# Design review: a helical minibinder against GreA

The target is transcription elongation factor GreA from Pelagibacter ubique: MDKEPITADGLESLKEELIFLKEKKRPQIVAAISEARSHGDLKENAEYHAAKEEQSHNEGRITEINDIIARANVIDVTKMSNDGKVIFGSTVDLENLDTGEKITYKIVGKDEADLQKKLIFFQSPIGRGLIGKNKNDLVEIKTPAGVKNFEIKDVKYV

The starting design is a 65-residue minibinder: QSVDFKSEEEGIAFVQEYAAMINAKAKEMAKRGKSAAETARYKKEEFAKMIELYENGIKRLRERQ

The site is a helical stretch of GreA running from Ile19 to Ser38. One end is rich in charge, with Lys22, Glu23, Lys24 and Arg26. The middle offers the small nonpolar side chains of Pro27, Val30 and Ala31, and the other end is polar, with Ser34, Glu35, Arg37 and Ser38.

The starting binder covers this surface with two helices. Its first helix supplies Glu8, Ile12, Val15, Asn23 and Lys27, and its second supplies Lys43, Phe47, Ile51, Tyr54, Glu55, Ile58 and Arg62. Each round makes one or more swaps in the incumbent, the best design so far, and is judged against it. Nothing here is measured: all structures and binding effects are computational predictions.

## The polar end and the second helix

Round 1 combines N23E, A40R and F47L. Compared with the incumbent, this binder shows a large loss of predicted affinity. Beforehand, binder Asn23 hydrogen-bonds to target Ser34 and rests against Ser38, binder Phe47 covers target Ala31, and binder Ala40 has no lasting contact. The variant has no reliable docked position, so its contacts cannot identify the swap responsible.

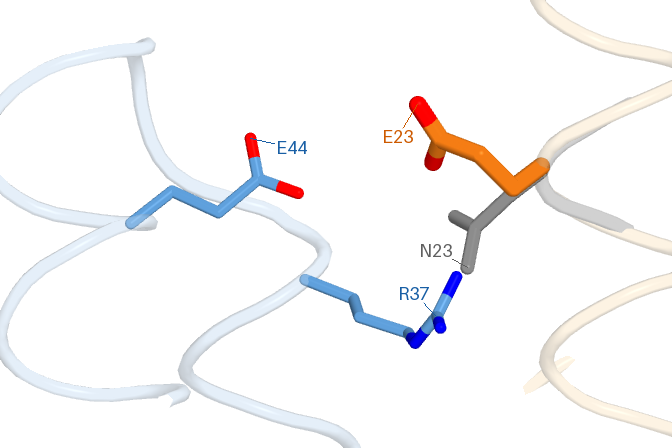
N23E near target Arg37 and Glu44, with the old binder laid onto the new pose; the old side chain is gray, the new one orange and target residues blue. Only one of the repeated predictions is pictured each time, with dashes for its possible hydrogen bonds; some don't hold up in repeat predictions, and the text doesn't count them.

Round 2 tries N23E, F47L and I58M. With these swaps, the binder may well bind about as before, according to the prediction. The new binder Glu23 gives up the hydrogen bond to target Ser34, forms one to Ser38 and lies against Glu35. Binder Leu47 only grazes target Ala31, while binder Met58 takes over the isoleucine's contact with target Glu23. Gains and losses may be cancelling, and the starting design stays.

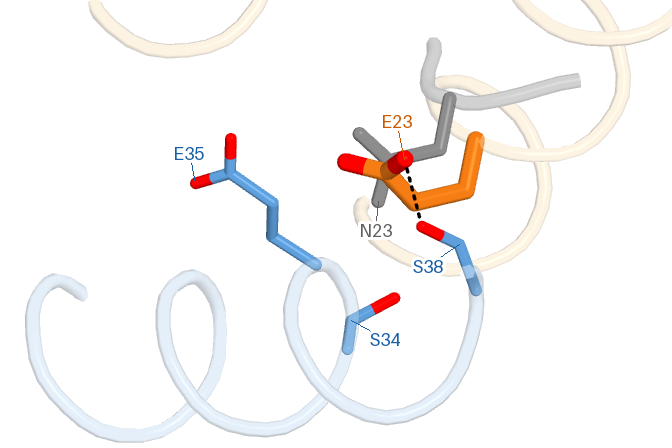
N23E beside target Ser34, Glu35 and Ser38.

Round 3 makes only N23E and F47L. The predicted consequence is greatly weakened binding, with no dependable pose. Since this is round 1 without A40R, the arginine is not needed for that loss. It also differs from round 2 only at binder position 58, so methionine helps in this background. Its longer, flexible chain may fit better against target Glu23, although both residues touch that same partner.

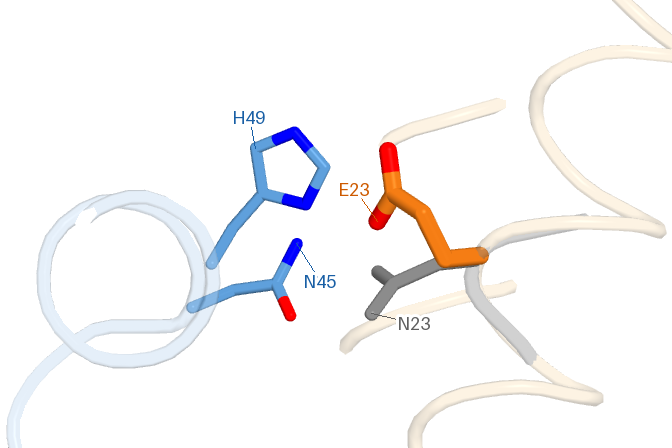
N23E with target Asn45 and His49, the old binder superimposed on the new pose.

Round 4 brings together A40R, F47L and I58M. In the model, this variant looks like a better binder than the incumbent. Binder Arg40 finds no steady partner, Leu47 skims target Ala31, and Met58 sits against target Glu23. The retained binder Asn23 adds a hydrogen bond to the backbone of target Ser34. The earlier comparison makes methionine a plausible contributor, but this round does not separate the swaps. All three are carried forward.

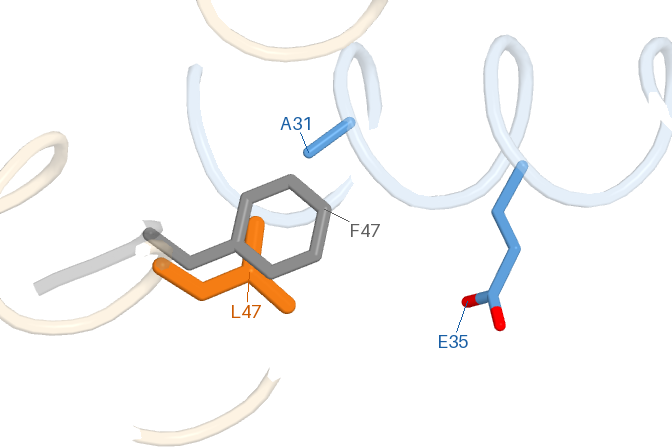
F47L next to target Ala31 and Glu35.

## From the central patch to target Ser38

Round 5 pairs A19Y with N23H on the first helix. The modelled complex is likely far looser than with the incumbent. Binder Ala19 sits on target Ala31, whereas tyrosine reaches over to Ser34 and Glu35, hydrogen-bonding to the latter. Binder His23 loses the asparagine's bonds to target Ser34 and scarcely reaches Ser38. Contacts with target Pro27, Gln28 and the Lys22 backbone are also lost, suggesting that the bulkier pair disturbs how both helices sit. Neither swap is kept.

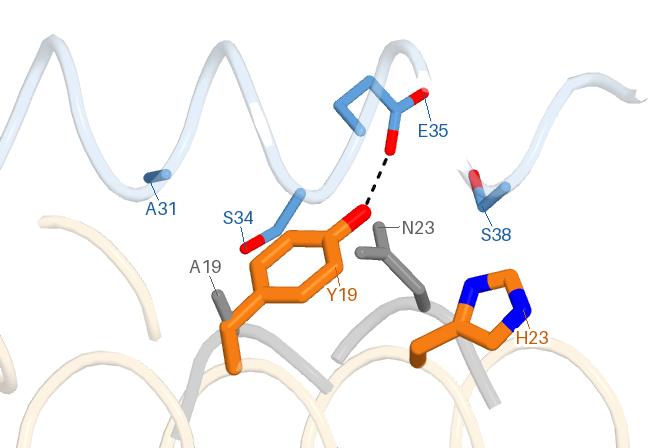
A19Y and N23H facing target Ala31, Ser34, Glu35 and Ser38.

In round 6, once V15L and K43V are introduced, the predicted interaction persists at about the same strength. Binder Leu15 keeps the valine's contacts with target Pro27 and Val30 and extends to Arg26. Binder Val43 replaces a salt bridge to target Glu35 with packing against Glu35 and Ser38. Among other shifts, binder Glu8 loses its salt bridge to target Arg26. Added packing may offset the lost charge pairs, and the incumbent stays.

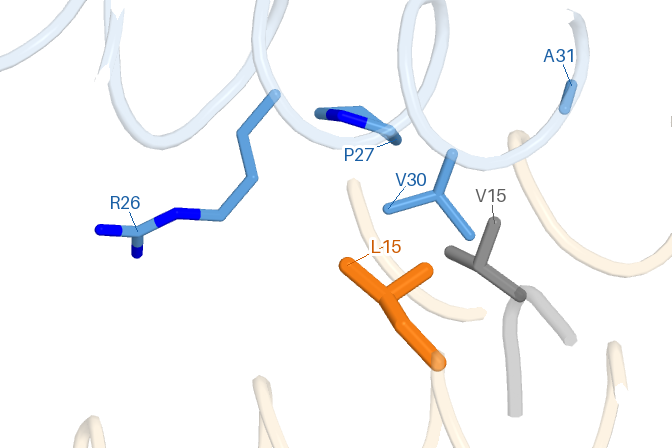
V15L among target Arg26, Pro27, Val30 and Ala31.

Round 7 makes K43N alone. Relative to the incumbent, this binder shows a gain in predicted affinity. The salt bridge to target Glu35 disappears, and the shorter asparagine merely brushes Ser38. Elsewhere, binder Leu47 settles onto target Ala31 and binder Met50 onto Val30 and Ala31, while the first helix sheds some contacts. Exposed salt bridges often contribute little because water competes for both charges, so better seating of the second helix may outweigh this one. K43N is carried forward.

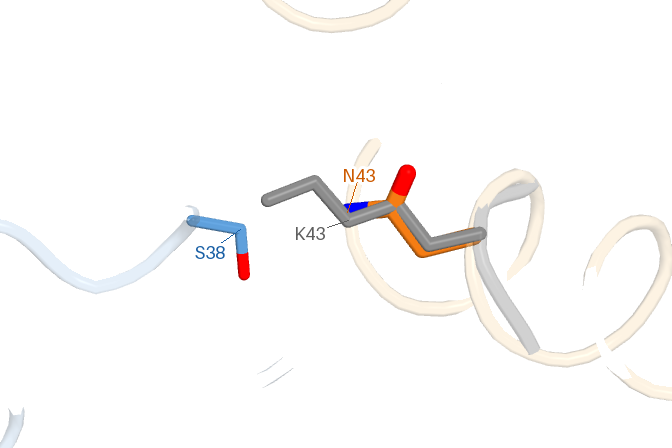
K43N and target Ser38, with the old binder laid onto the new pose.

Round 8 tests N23E by itself. With this swap, the binder is expected to bind far less avidly. Binder Asn23 hydrogen-bonds to target Ser34 in the incumbent, while the variant cannot be placed with confidence. Glutamate lacks the amide's hydrogen-bond donor and brings negative charge near target Glu35. Either could be costly, but round 2 shows that any penalty depends on the rest of the binder.

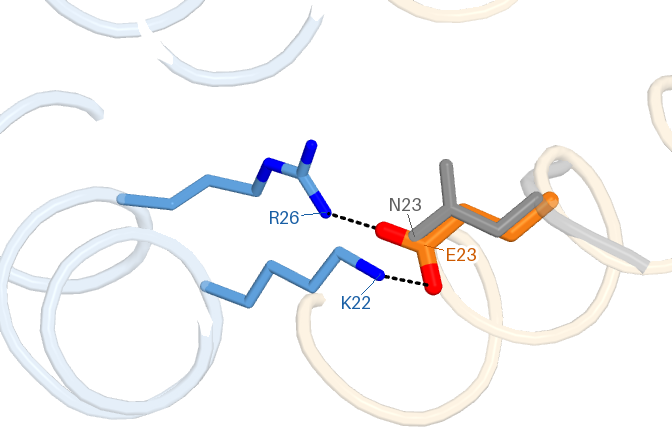
N23E with target Lys22 and Arg26, the old binder overlaid on the new pose.

Round 9 makes N23S, and the computed consequence is preserved binding. The short serine loses the bond to target Ser34 and holds no steady contact, while binder Arg40 gains a hydrogen bond to target His39. The Ser34 bond thus appears dispensable or replaceable, and its loss alone is unlikely to explain round 8. The incumbent keeps Asn23.

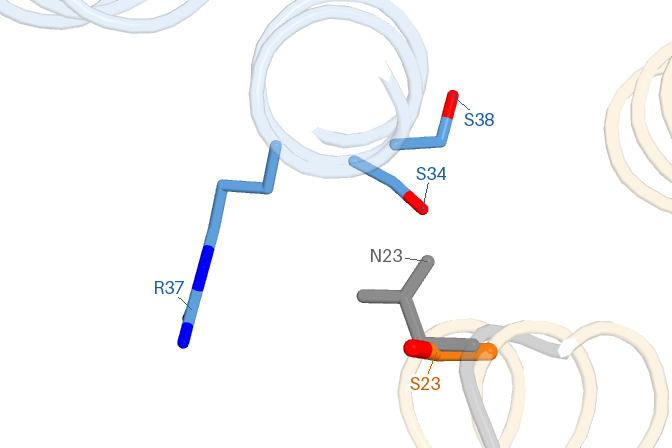
N23S opposite target Ser34, Arg37 and Ser38.

## The second helix along the charged end and centre

In round 10, the E55K variant looks like a worse binder than the incumbent in the prediction. Binder Glu55 lies against target Lys24 and forms a salt bridge with it. Lysine loses both interactions and only glances off target Glu23, while binder Met50 leaves target Val30. Turning an attractive charge pair into a repulsive one probably accounts for some of the loss.

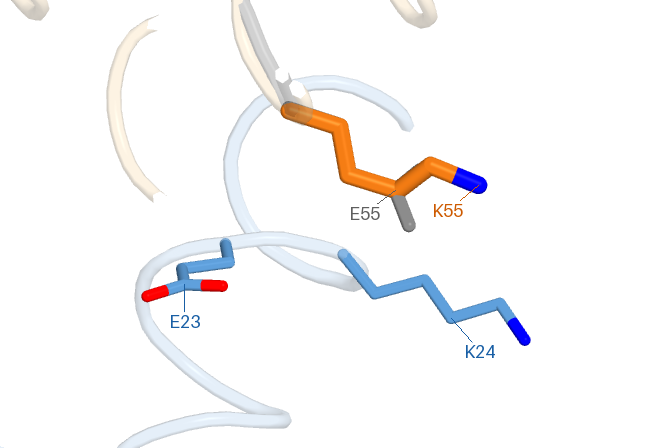
E55K beside target Glu23 and Lys24.

Round 11 combines L47F, I51S and R62M. The complex is predicted to be much looser than with the incumbent, and no trustworthy pose emerges. In the incumbent, binder Leu47 touches target Ala31, binder Ile51 spans target Pro27, Gln28 and Ala31, and binder Arg62 rests on target Ile19 while pairing with Glu23. The swaps remove both central nonpolar bulk and a complementary charge, but their shares of the damage cannot be separated.

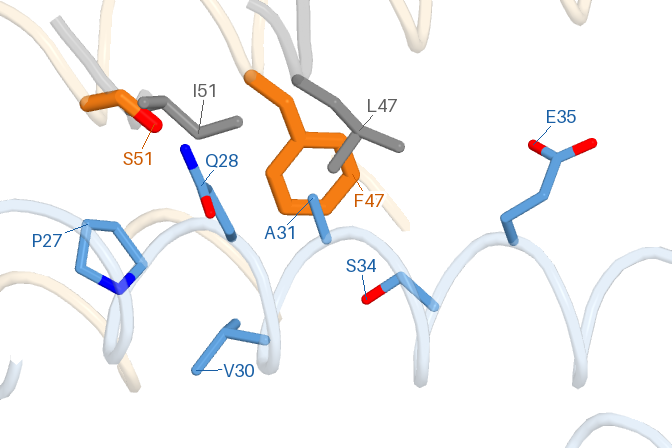
L47F and I51S with target Pro27, Gln28, Val30, Ala31, Ser34 and Glu35.

## Binder position 23 and its surroundings

In round 12, once N23E and N43V are introduced, the computed interaction remains about as strong. The binder, however, docks differently. Its residue 23 leaves target Ser34 for a salt bridge with Lys22 and a hydrogen bond with Asn66, and its residue 43 moves from the edge of target Ser38 to the edge of Thr63. The tie therefore says little about how these swaps suit the original site, and neither is kept.

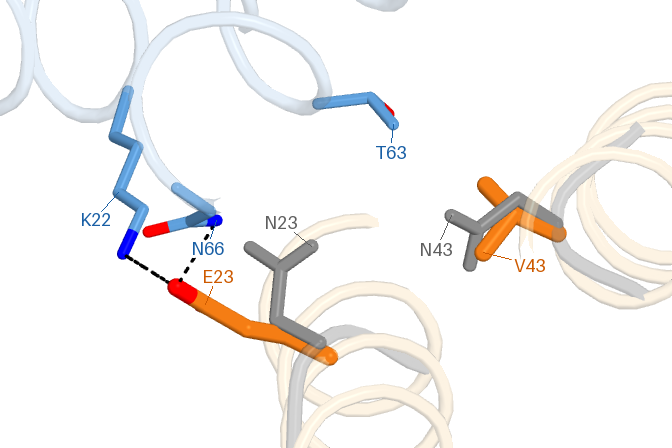
N23E and N43V with target Lys22, Thr63 and Asn66, the old binder laid onto the new pose.

Round 13 pairs E9A with N23E. Against the incumbent, this binder shows essentially no change in predicted affinity. Binder Glu23 now hydrogen-bonds to target Ser34 and forms a salt bridge with Arg37, while binder Glu55 loses target Lys24. Binder position 9 has no steady target contact before or after, so the contacts do not explain why E9A offsets the loss seen in round 8. Restoring the binder's net charge is one possibility. The incumbent stays.

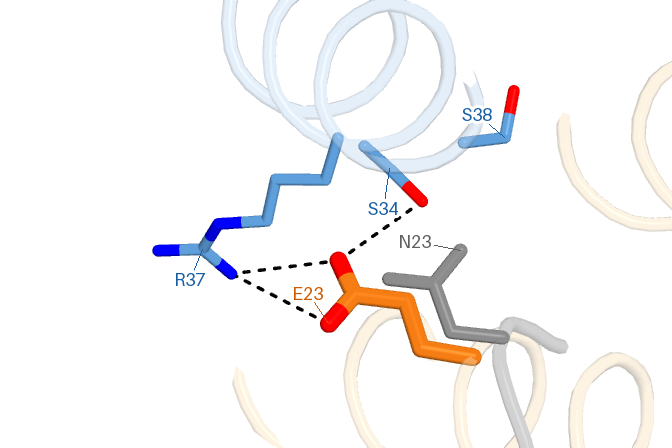
N23E alongside target Ser34, Arg37 and Ser38.

## Target Ile19 and the nonpolar centre

Round 14 makes R62Y. With it, the modelled binder may well bind far less avidly. Binder Arg62 suits its location in two ways: its long chain lies on target Ile19 and its charged tip pairs with Glu23. Tyrosine keeps neither contact and leans on target Lys22. Despite some new contacts, binder Glu8 loses its bridge to target Arg26, and binder Met50 and Ile51 lose some central packing. The arginine may help hold the whole binder in register.

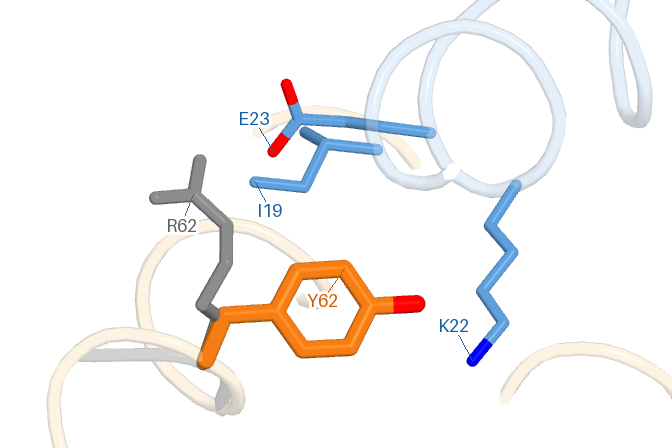
R62Y with target Ile19, Lys22 and Glu23.

Round 15 combines G11A and V15L. The predicted consequence is strengthened binding. Binder Val15 touches only target Val30 in the incumbent, whereas leucine spans Arg26, Pro27 and Val30. Binder position 11 has no steady target contact either way, but alanine generally stabilizes a helix better than glycine. Broader packing and a firmer helix could both contribute. Neither swap is tested alone, and V15L brings no net gain alongside K43V in round 6. Both are carried forward.

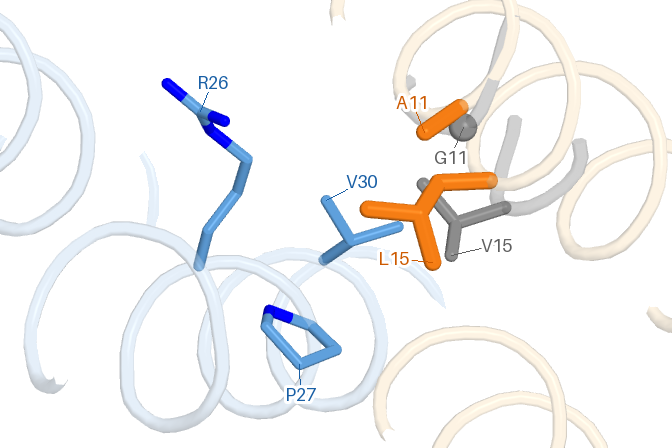
V15L and G11A with target Arg26, Pro27 and Val30.

In round 16, the R62F variant looks like a far worse binder than the incumbent in the model. The arginine's contacts with target Ile19 and Glu23 give way to an uncertain pose. Together with the tyrosine result, this suggests that a rigid, neutral ring cannot replace a flexible, positive side chain here.

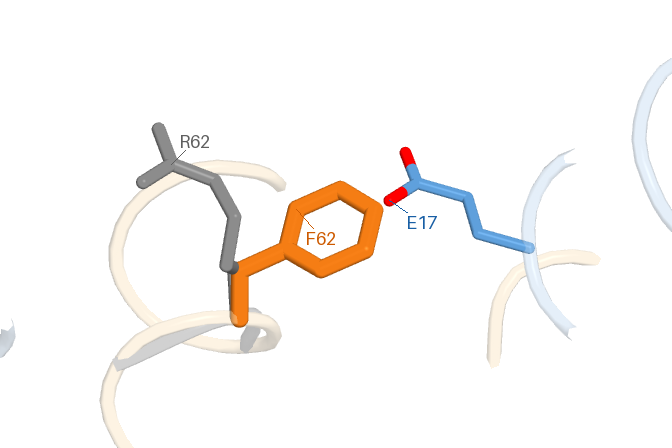
R62F and target Glu17, with the old binder superimposed on the new pose.

Round 17 makes L47W. The computed complex is likely looser than with the incumbent. Tryptophan keeps the leucine's contacts with target Ala31 and Ser34, reaches Glu35 and adds a hydrogen bond to Ser34. However, binder Ile51 loses target Ala31. The large ring may crowd its neighbour away from the centre, costing more than the new contacts return, and Leu47 stays.

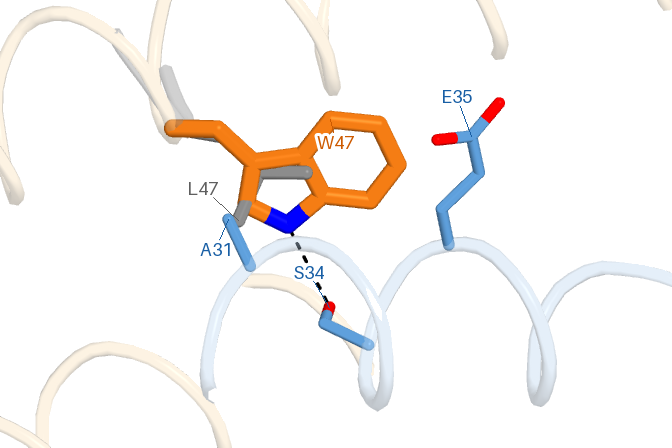
L47W against target Ala31, Ser34 and Glu35.

## The whole interface

The best design comes from round 15. It carries G11A, V15L, A40R, K43N, F47L and I58M, has a confidently modelled interface, and is predicted to bind far better than the start.

Its sequence is: QSVDFKSEEEAIAFLQEYAAMINAKAKEMAKRGKSAAETRRYNKEELAKMIELYENGMKRLRERQ

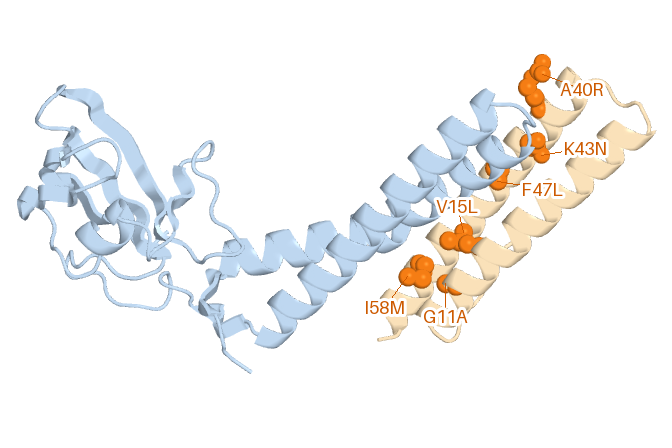
The final complex, with the target pale blue, the binder pale orange and side chains that differ from the start as orange spheres.

At the centre, the predictions favor medium-sized nonpolar side chains. Binder Leu15, Leu47, Met50 and Ile51 together cover target Pro27, Val30 and Ala31, with helix-forming Ala11 accompanying the leucine. Tryptophan at binder position 47 is disfavored.

At the charged end, they favor complementary charges: binder Arg62 for target Glu23, and binder Glu55 for target Lys24. Avoid tyrosine or phenylalanine at 62 and lysine at 55, and retain binder Met58 against target Glu23. Binder Glu8 pairs with target Lys22 and Arg26, binder Ile12 lies on Arg26, and binder Tyr54 hydrogen-bonds to Arg26 and the Lys22 backbone, although no round varies these binder positions.

At the polar end, the predictions favor compact, neutral side chains: asparagine over lysine at binder position 43, and asparagine or serine at 23. The bulky pairing of binder Tyr19 and His23 is best avoided, as is glutamate at 23, whose variants at best match the incumbent and otherwise are predicted to bind far more weakly.